# Nanobody mutations at a corrinoid adenosyltransferase interface

The target is a bacterial corrinoid adenosyltransferase: MPISTKKGDKGYTGLLGGRRVPKYHLKPETYGTLDELNSFIGMARATSKDKKVRKILFHIQNHLFIIGSELALSGGERDLLKGEITQKEVGWLNRLSSDFEKLLELTPGFVIYGETQISSLLDVARAVTRRVERLVAKLRSQKMLSNLKILEYLNRLSDVLYLLARYEEKKAHVKPKHPSYSKV

The starting nanobody, numbered sequentially like the target, is: QVKLEESGGGLVQAGGSLRLSCAASERLYGISGMAWFRQAPGAEREFVAVIFWSSGRPYYADSVKGRFTISRDNAKVTVYLQMNNLKREDTAVYFCAVATNYSDLTGPGPYDYWGQGTQVTVSS

The predicted pose of the binder on its target:
């Protein structure tokens, strides 16, 4: 039986067989996916030849460590935290997004990923970020998330990774490719 | 929870002008763009214009270039559509929408929030 079911509200709860997924299974899955994200960002950082991008990615990896620590603890255990995601970190991503969007001549169409190795890794990291965001949103829906700034951070992070990928392509003097749709 | 409220529609003669506005009821996180779409009776919803939220850079459907201008007010989370030299073909329900990612902003897929629409009717 779904708990607090509102079938048209947010789409889905992730229930299996009409029963709630045990909360401890959702947390390990979320940690594992966050670790995967951090690893792909690390690969992107190791691949990038741009000092600014490398510094940004390293800073993001530190934030992901903080997020992991927050997700591992319940409310009563928060005294053990050494840091948390706040509006300061979200604001930093917002400024990055604004700066890079202004720097780039984006078009509104789909981008077919794959024009450079570094931009491809950033696009993979973006996709994994979106998967982490869905898992954290599920934690929220089950009242297992105490810091909503984590959701804001992940949402903004996926946009920043998109823009960094386009920026790396611009630095490599390649243009994104777009799908060609033919209706027959 | 979040509502987009369009206003400014109505009946106007061909060659005339209208200004649409759309305000979000509360702050939205991660806005990549706000857009206008329109739907004539019996037709599919079609892209009209989008504005990239941070840069303010606009893009337009070919059918409205030079006649329509999209703009925004970041603080009010509001988008506007100035429609000049209106034609009968512009008659439609106009919807505003918010995207929270950079996918295909000319299609309806990336838009997570939609208004209820406002009718624009252009008479001869």

All structures and binding effects here are computed predictions, not measurements.

## CDR2 and the flanks of CDR3

Problem: Is predicted binding enhanced by the binder mutation Phe52→Val?

Solution: No, greatly diminished. Phe52 lies against the target's Glu101, Leu106, Thr107 and Pro108, whereas the mutant cannot be placed reliably. Valine is probably too short to cover this partly nonpolar patch.

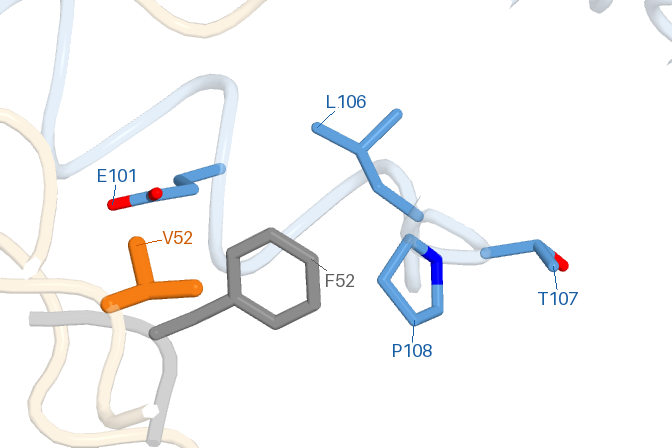
Phe52→Val near the target's Glu101, Leu106, Thr107 and Pro108, with the old side chain gray, the new one orange and target residues blue. Only one of the repeated predictions is pictured each time, with dashes for its possible hydrogen bonds; the description keeps to bonds found in a majority of the models.

Problem: True or false: the binder mutations Thr100→Ser and Pro108→Gly weaken predicted binding.

Solution: False, it strengthens, and this mutant becomes the running best. Thr100 only grazes the target, while Ser100 hydrogen-bonds through its backbone to the target's Asn155 and Arg156. Binder position 108 makes no lasting contact either way. The binder's Tyr29 gains a hydrogen bond to the target's Glu133, though binder residues 30 and 54 lose bonds. The loops may resettle, but neither mutation alone can be credited.

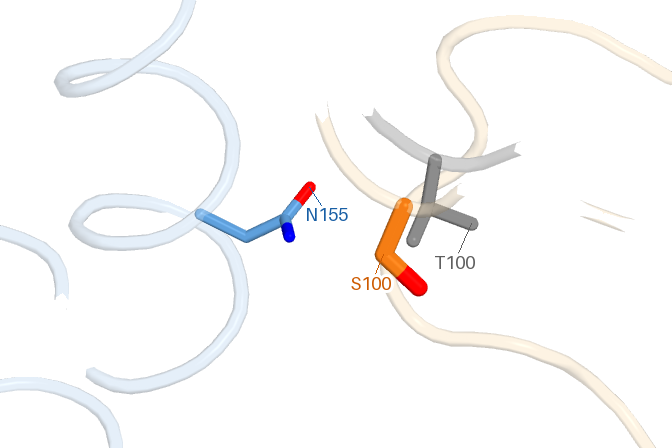
Thr100→Ser beside the target's Asn155.

## Around the three binding loops

Problem: Up, down, or flat: predicted binding after Tyr29→Asp and Arg57→Lys?

Solution: Down. Tyr29 bonds to the target's Glu133 and rests on Leu151, Glu152 and Asn155; aspartate offers only a backbone bond to Arg156. Arg57 lies along the target's Glu105 and Leu106, bonding to the latter's backbone, while lysine merely brushes Glu105. Either loss could matter.

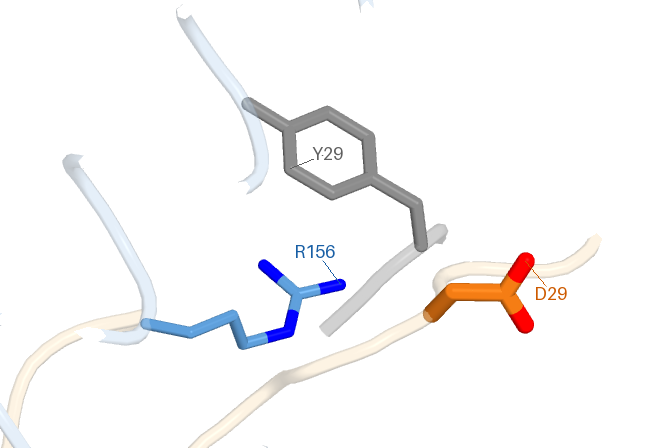
Tyr29→Asp near the target's Arg156, with the old binder laid onto the new pose.

Problem: How would Leu105→Asn change the modelled interaction?

Solution: It would weaken it greatly, leaving no dependable pose. The binder's Leu105 pairs backbone to backbone with the target's Gly109. Asparagine could do that too, so the contacts do not explain the loss.

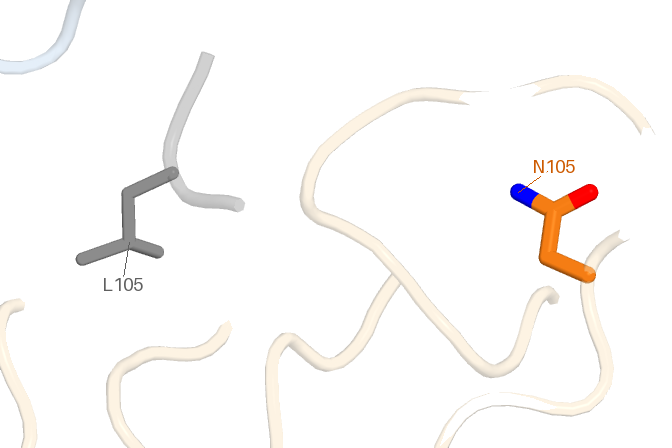
Leu105→Asn, with the mutant laid onto the earlier pose and no target residue close enough to draw.

Problem: Do Gly30→Asn and Arg57→Glu enhance predicted binding?

Solution: No, it is sharply diminished. Asn30 turns glycine's faint contacts into packing against the target's Asn155 and a hydrogen bond to Arg156. Glu57, however, loses arginine's hold on the target's Glu105 and Leu106. Repulsion from Glu105 is plausible, though the mutations are not separated.

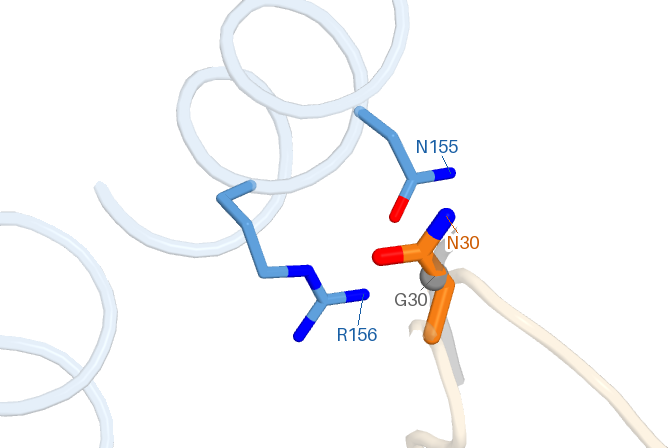
Gly30→Asn beside the target's Asn155 and Arg156.

Problem: True or false: Tyr59→Gly with Asn101→Thr makes a weaker predicted binder.

Solution: True, much weaker, and its placement is uncertain. Tyr59 covers the target's Thr107 and Pro108, and the binder's Asn101 hydrogen-bonds to the target's Arg130 and Ser158. Glycine removes the covering side chain, and threonine may not reach both polar partners.

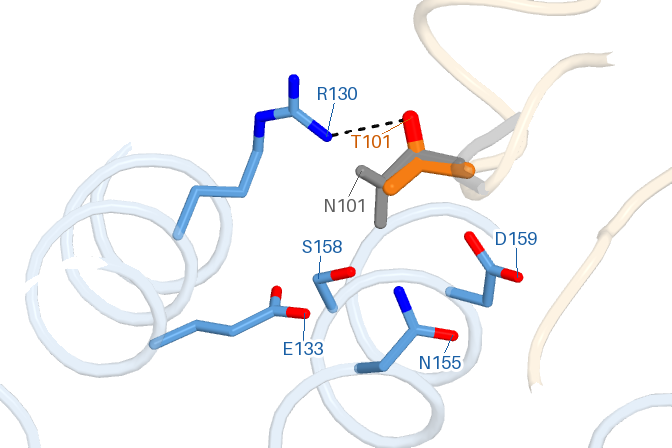
Asn101→Thr among the target's Arg130, Glu133, Asn155, Ser158 and Asp159.

## CDR3 and a CDR1 neighbor

Problem: Does predicted binding go up, down, or stay flat after Gly107→Arg?

Solution: Up, making this the running best. Glycine has no persistent contact, while arginine leans on the target's Pro108, and the binder's Thr106 now meets the target's Gly109. Arginine's long hydrocarbon stem probably suits the proline ring; no salt bridge appears.

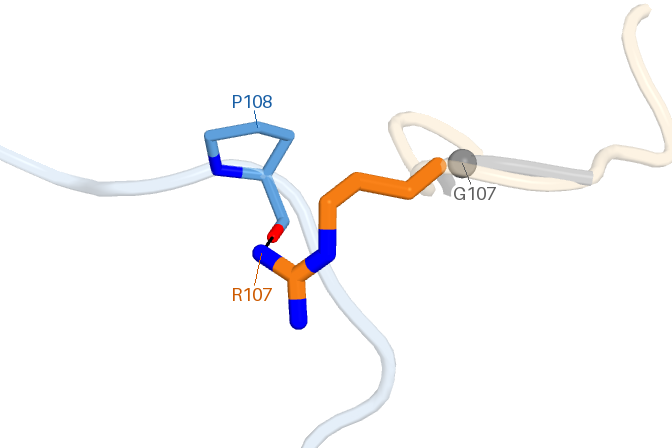
Gly107→Arg beside the target's Pro108.

Problem: How would Arg27→Ile and Leu105→Arg change predicted binding?

Solution: They would weaken it severely, with no trustworthy pose. Isoleucine removes a positive charge near the target's Arg140, which in principle should help. But the other mutation replaces the leucine that pairs with the target's Gly109, perhaps bringing positive charge near the target's Arg126 and Arg130. Either mutation could be responsible.

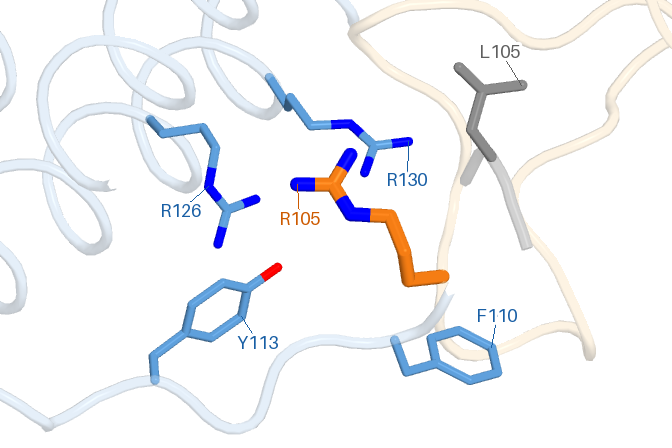
Leu105→Arg, laid onto the earlier pose, near the target's Phe110, Tyr113, Arg126 and Arg130.

Problem: Is modelled binding enhanced by Ser100→Lys with Leu105→Phe?

Solution: No, diminished. Phe105 keeps the backbone bond to the target's Gly109, but Lys100 loses serine's bonds to the target's Asn155 and Arg156. A long, positive side chain may fit poorly beside that arginine, although phenylalanine could share the blame.

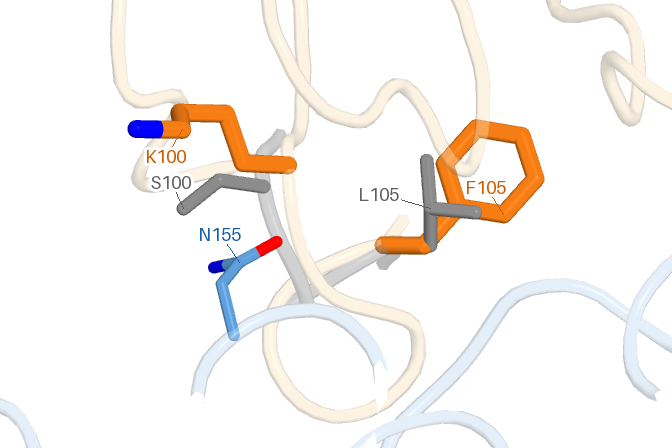
Ser100→Lys and Leu105→Phe, with the target's Asn155.

Problem: True or false: Ser100→Asn with Tyr102→Gly weakens predicted binding.

Solution: True, drastically, and no convincing pose emerges. Ser100 bonds to the target's Asn155 and Arg156. Tyr102 bonds to the target's Glu101 and Asp159 and nestles against Leu106, Tyr162 and Leu163. Asparagine may crowd its site, or glycine may loosen the loop; this pair cannot tell us which.

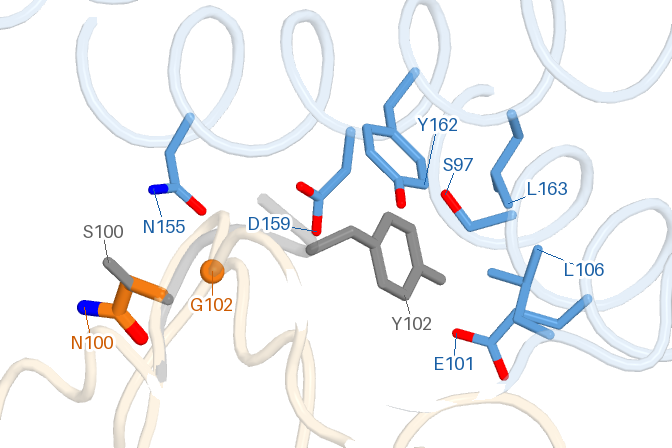
Tyr102→Gly and Ser100→Asn, laid onto the earlier pose, among the target's Ser97, Glu101, Leu106, Asn155, Asp159, Tyr162 and Leu163.

## Aromatic and charged contacts across the loops

Problem: Up, down, or flat: predicted binding after Phe52→His?

Solution: Down. Histidine gains a hydrogen bond to the target's Glu101 and keeps Leu106, but gives up Thr107 and Pro108. The binder's Tyr102 and Arg107 also lose packing. Taken with the valine result, this suggests the site prefers a large nonpolar ring.

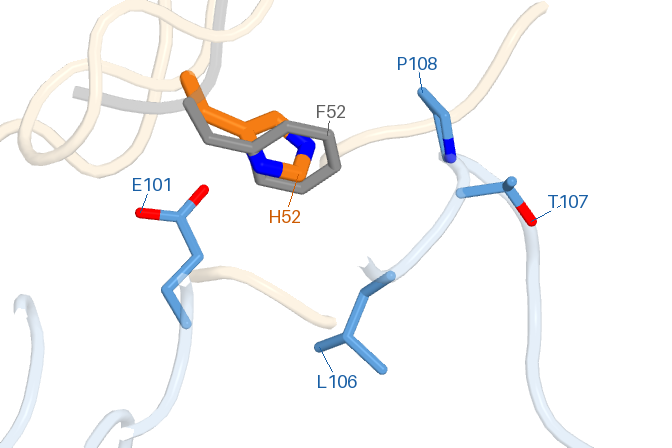
Phe52→His near the target's Glu101, Leu106, Thr107 and Pro108.

Problem: How would Tyr29→His and Ser100→Thr change the modelled interaction?

Solution: They likely wouldn't change it, so the running best stands. Histidine trades tyrosine's broad contact for a hydrogen bond and packing with the target's Glu152. Threonine keeps both of serine's backbone bonds, so those do not require serine.

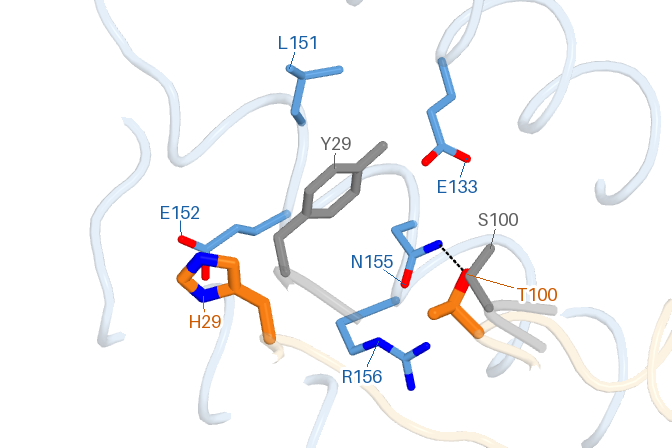
Tyr29→His and Ser100→Thr near the target's Glu133, Leu151, Glu152, Asn155 and Arg156.

Problem: Does Asp104→Glu enhance predicted binding?

Solution: No, it is essentially unaltered, and the running best keeps aspartate. Both acids form a salt bridge with the target's Arg130, although the mutant's Asn101 loses its bond to that arginine. Either chain length seems acceptable.

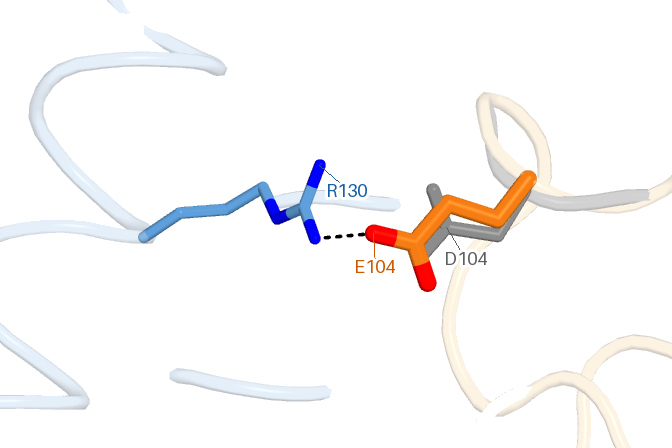
Asp104→Glu beside the target's Arg130.

Problem: True or false: Ile31→Glu weakens predicted binding.

Solution: True, by a wide margin, leaving the pose unresolved. Isoleucine only skims the target's Arg156, so lost contacts explain little. Glutamate might be repelled by the target's Asp159, or might disturb the shape of CDR1.

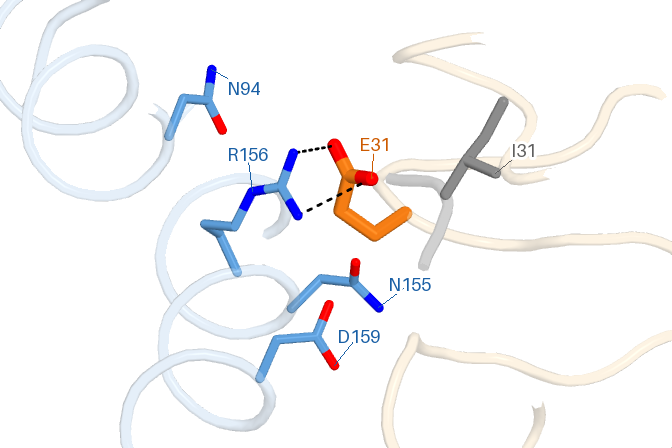
Ile31→Glu near the target's Asn94, Asn155, Arg156 and Asp159.

Problem: Up, down, or flat: predicted binding after Tyr59→Val and Tyr102→Ala?

Solution: Up, and both mutations are kept. Val59 still touches the target's Pro108, though not Thr107. Ala102 gives up the target's Glu101, Leu106 and Leu163 but retains the backbone bond to Asp159 and contact with Tyr162. The binder's Ile31 and Ser54 gain backbone bonds to the target's Arg156 and Ser98, respectively. Smaller side chains may let the loops settle closer, though their separate effects are unknown.

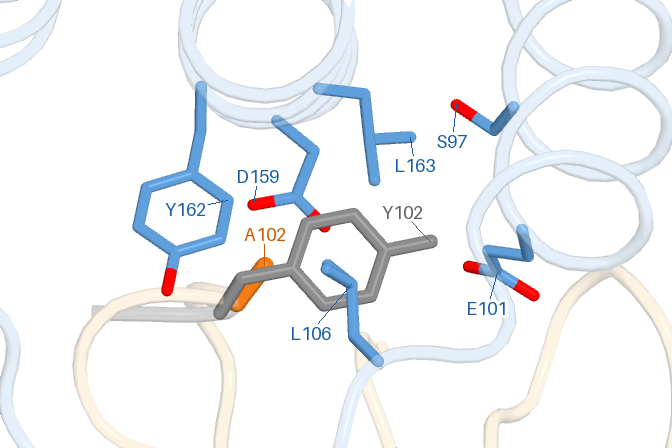
Tyr102→Ala among the target's Ser97, Glu101, Leu106, Asp159, Tyr162 and Leu163.

## The whole interface

The best design carries Tyr59→Val, Thr100→Ser, Tyr102→Ala, Gly107→Arg and Pro108→Gly. Its modelled interface is confident, and its predicted binding far exceeds that of the starting nanobody.

Its sequence is: QVKLEESGGGLVQAGGSLRLSCAASERLYGISGMAWFRQAPGAEREFVAVIFWSSGRPVYADSVKGRFTISRDNAKVTVYLQMNNLKREDTAVYFCAVASNASDLTRGGPYDYWGQGTQVTVSS

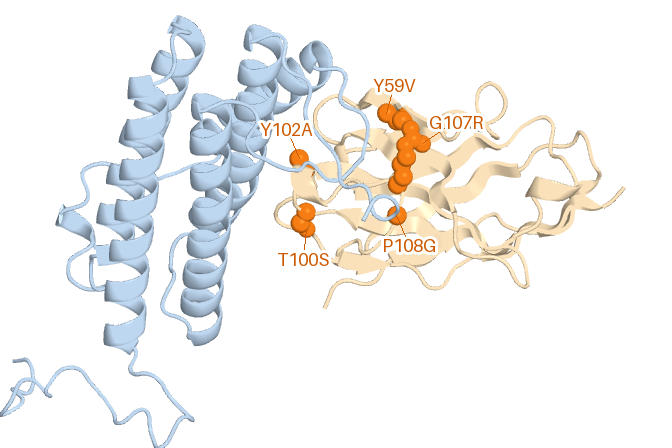
The final complex, with the target pale blue, the binder pale orange and side chains that differ from the start as orange spheres.

Along the target's Leu106–Phe110 loop, the predictions favor phenylalanine at binder position 52, some nonpolar bulk at 59, and leucine at 105, whose backbone pairs with the target's Gly109. They also favor arginine at binder position 57, reaching the target's Glu105 and Leu106, and at 107, although its contact with the target's Pro108 does not persist in the final model.

On the target's helices, they favor a ring at binder position 29 near the target's Glu152, and small residues at 100 and 102 whose backbones bond to the target's Asn155 and Asp159. The binder's Asn101 and an acid at 104 suit the target's Arg130.

The clearest things to avoid in the binder are valine or histidine at 52, asparagine at 105 and glutamate at 31. Paired mutations also caution against replacing Arg57, placing bulky residues at 100, or cutting 59 or 102 down to glycine.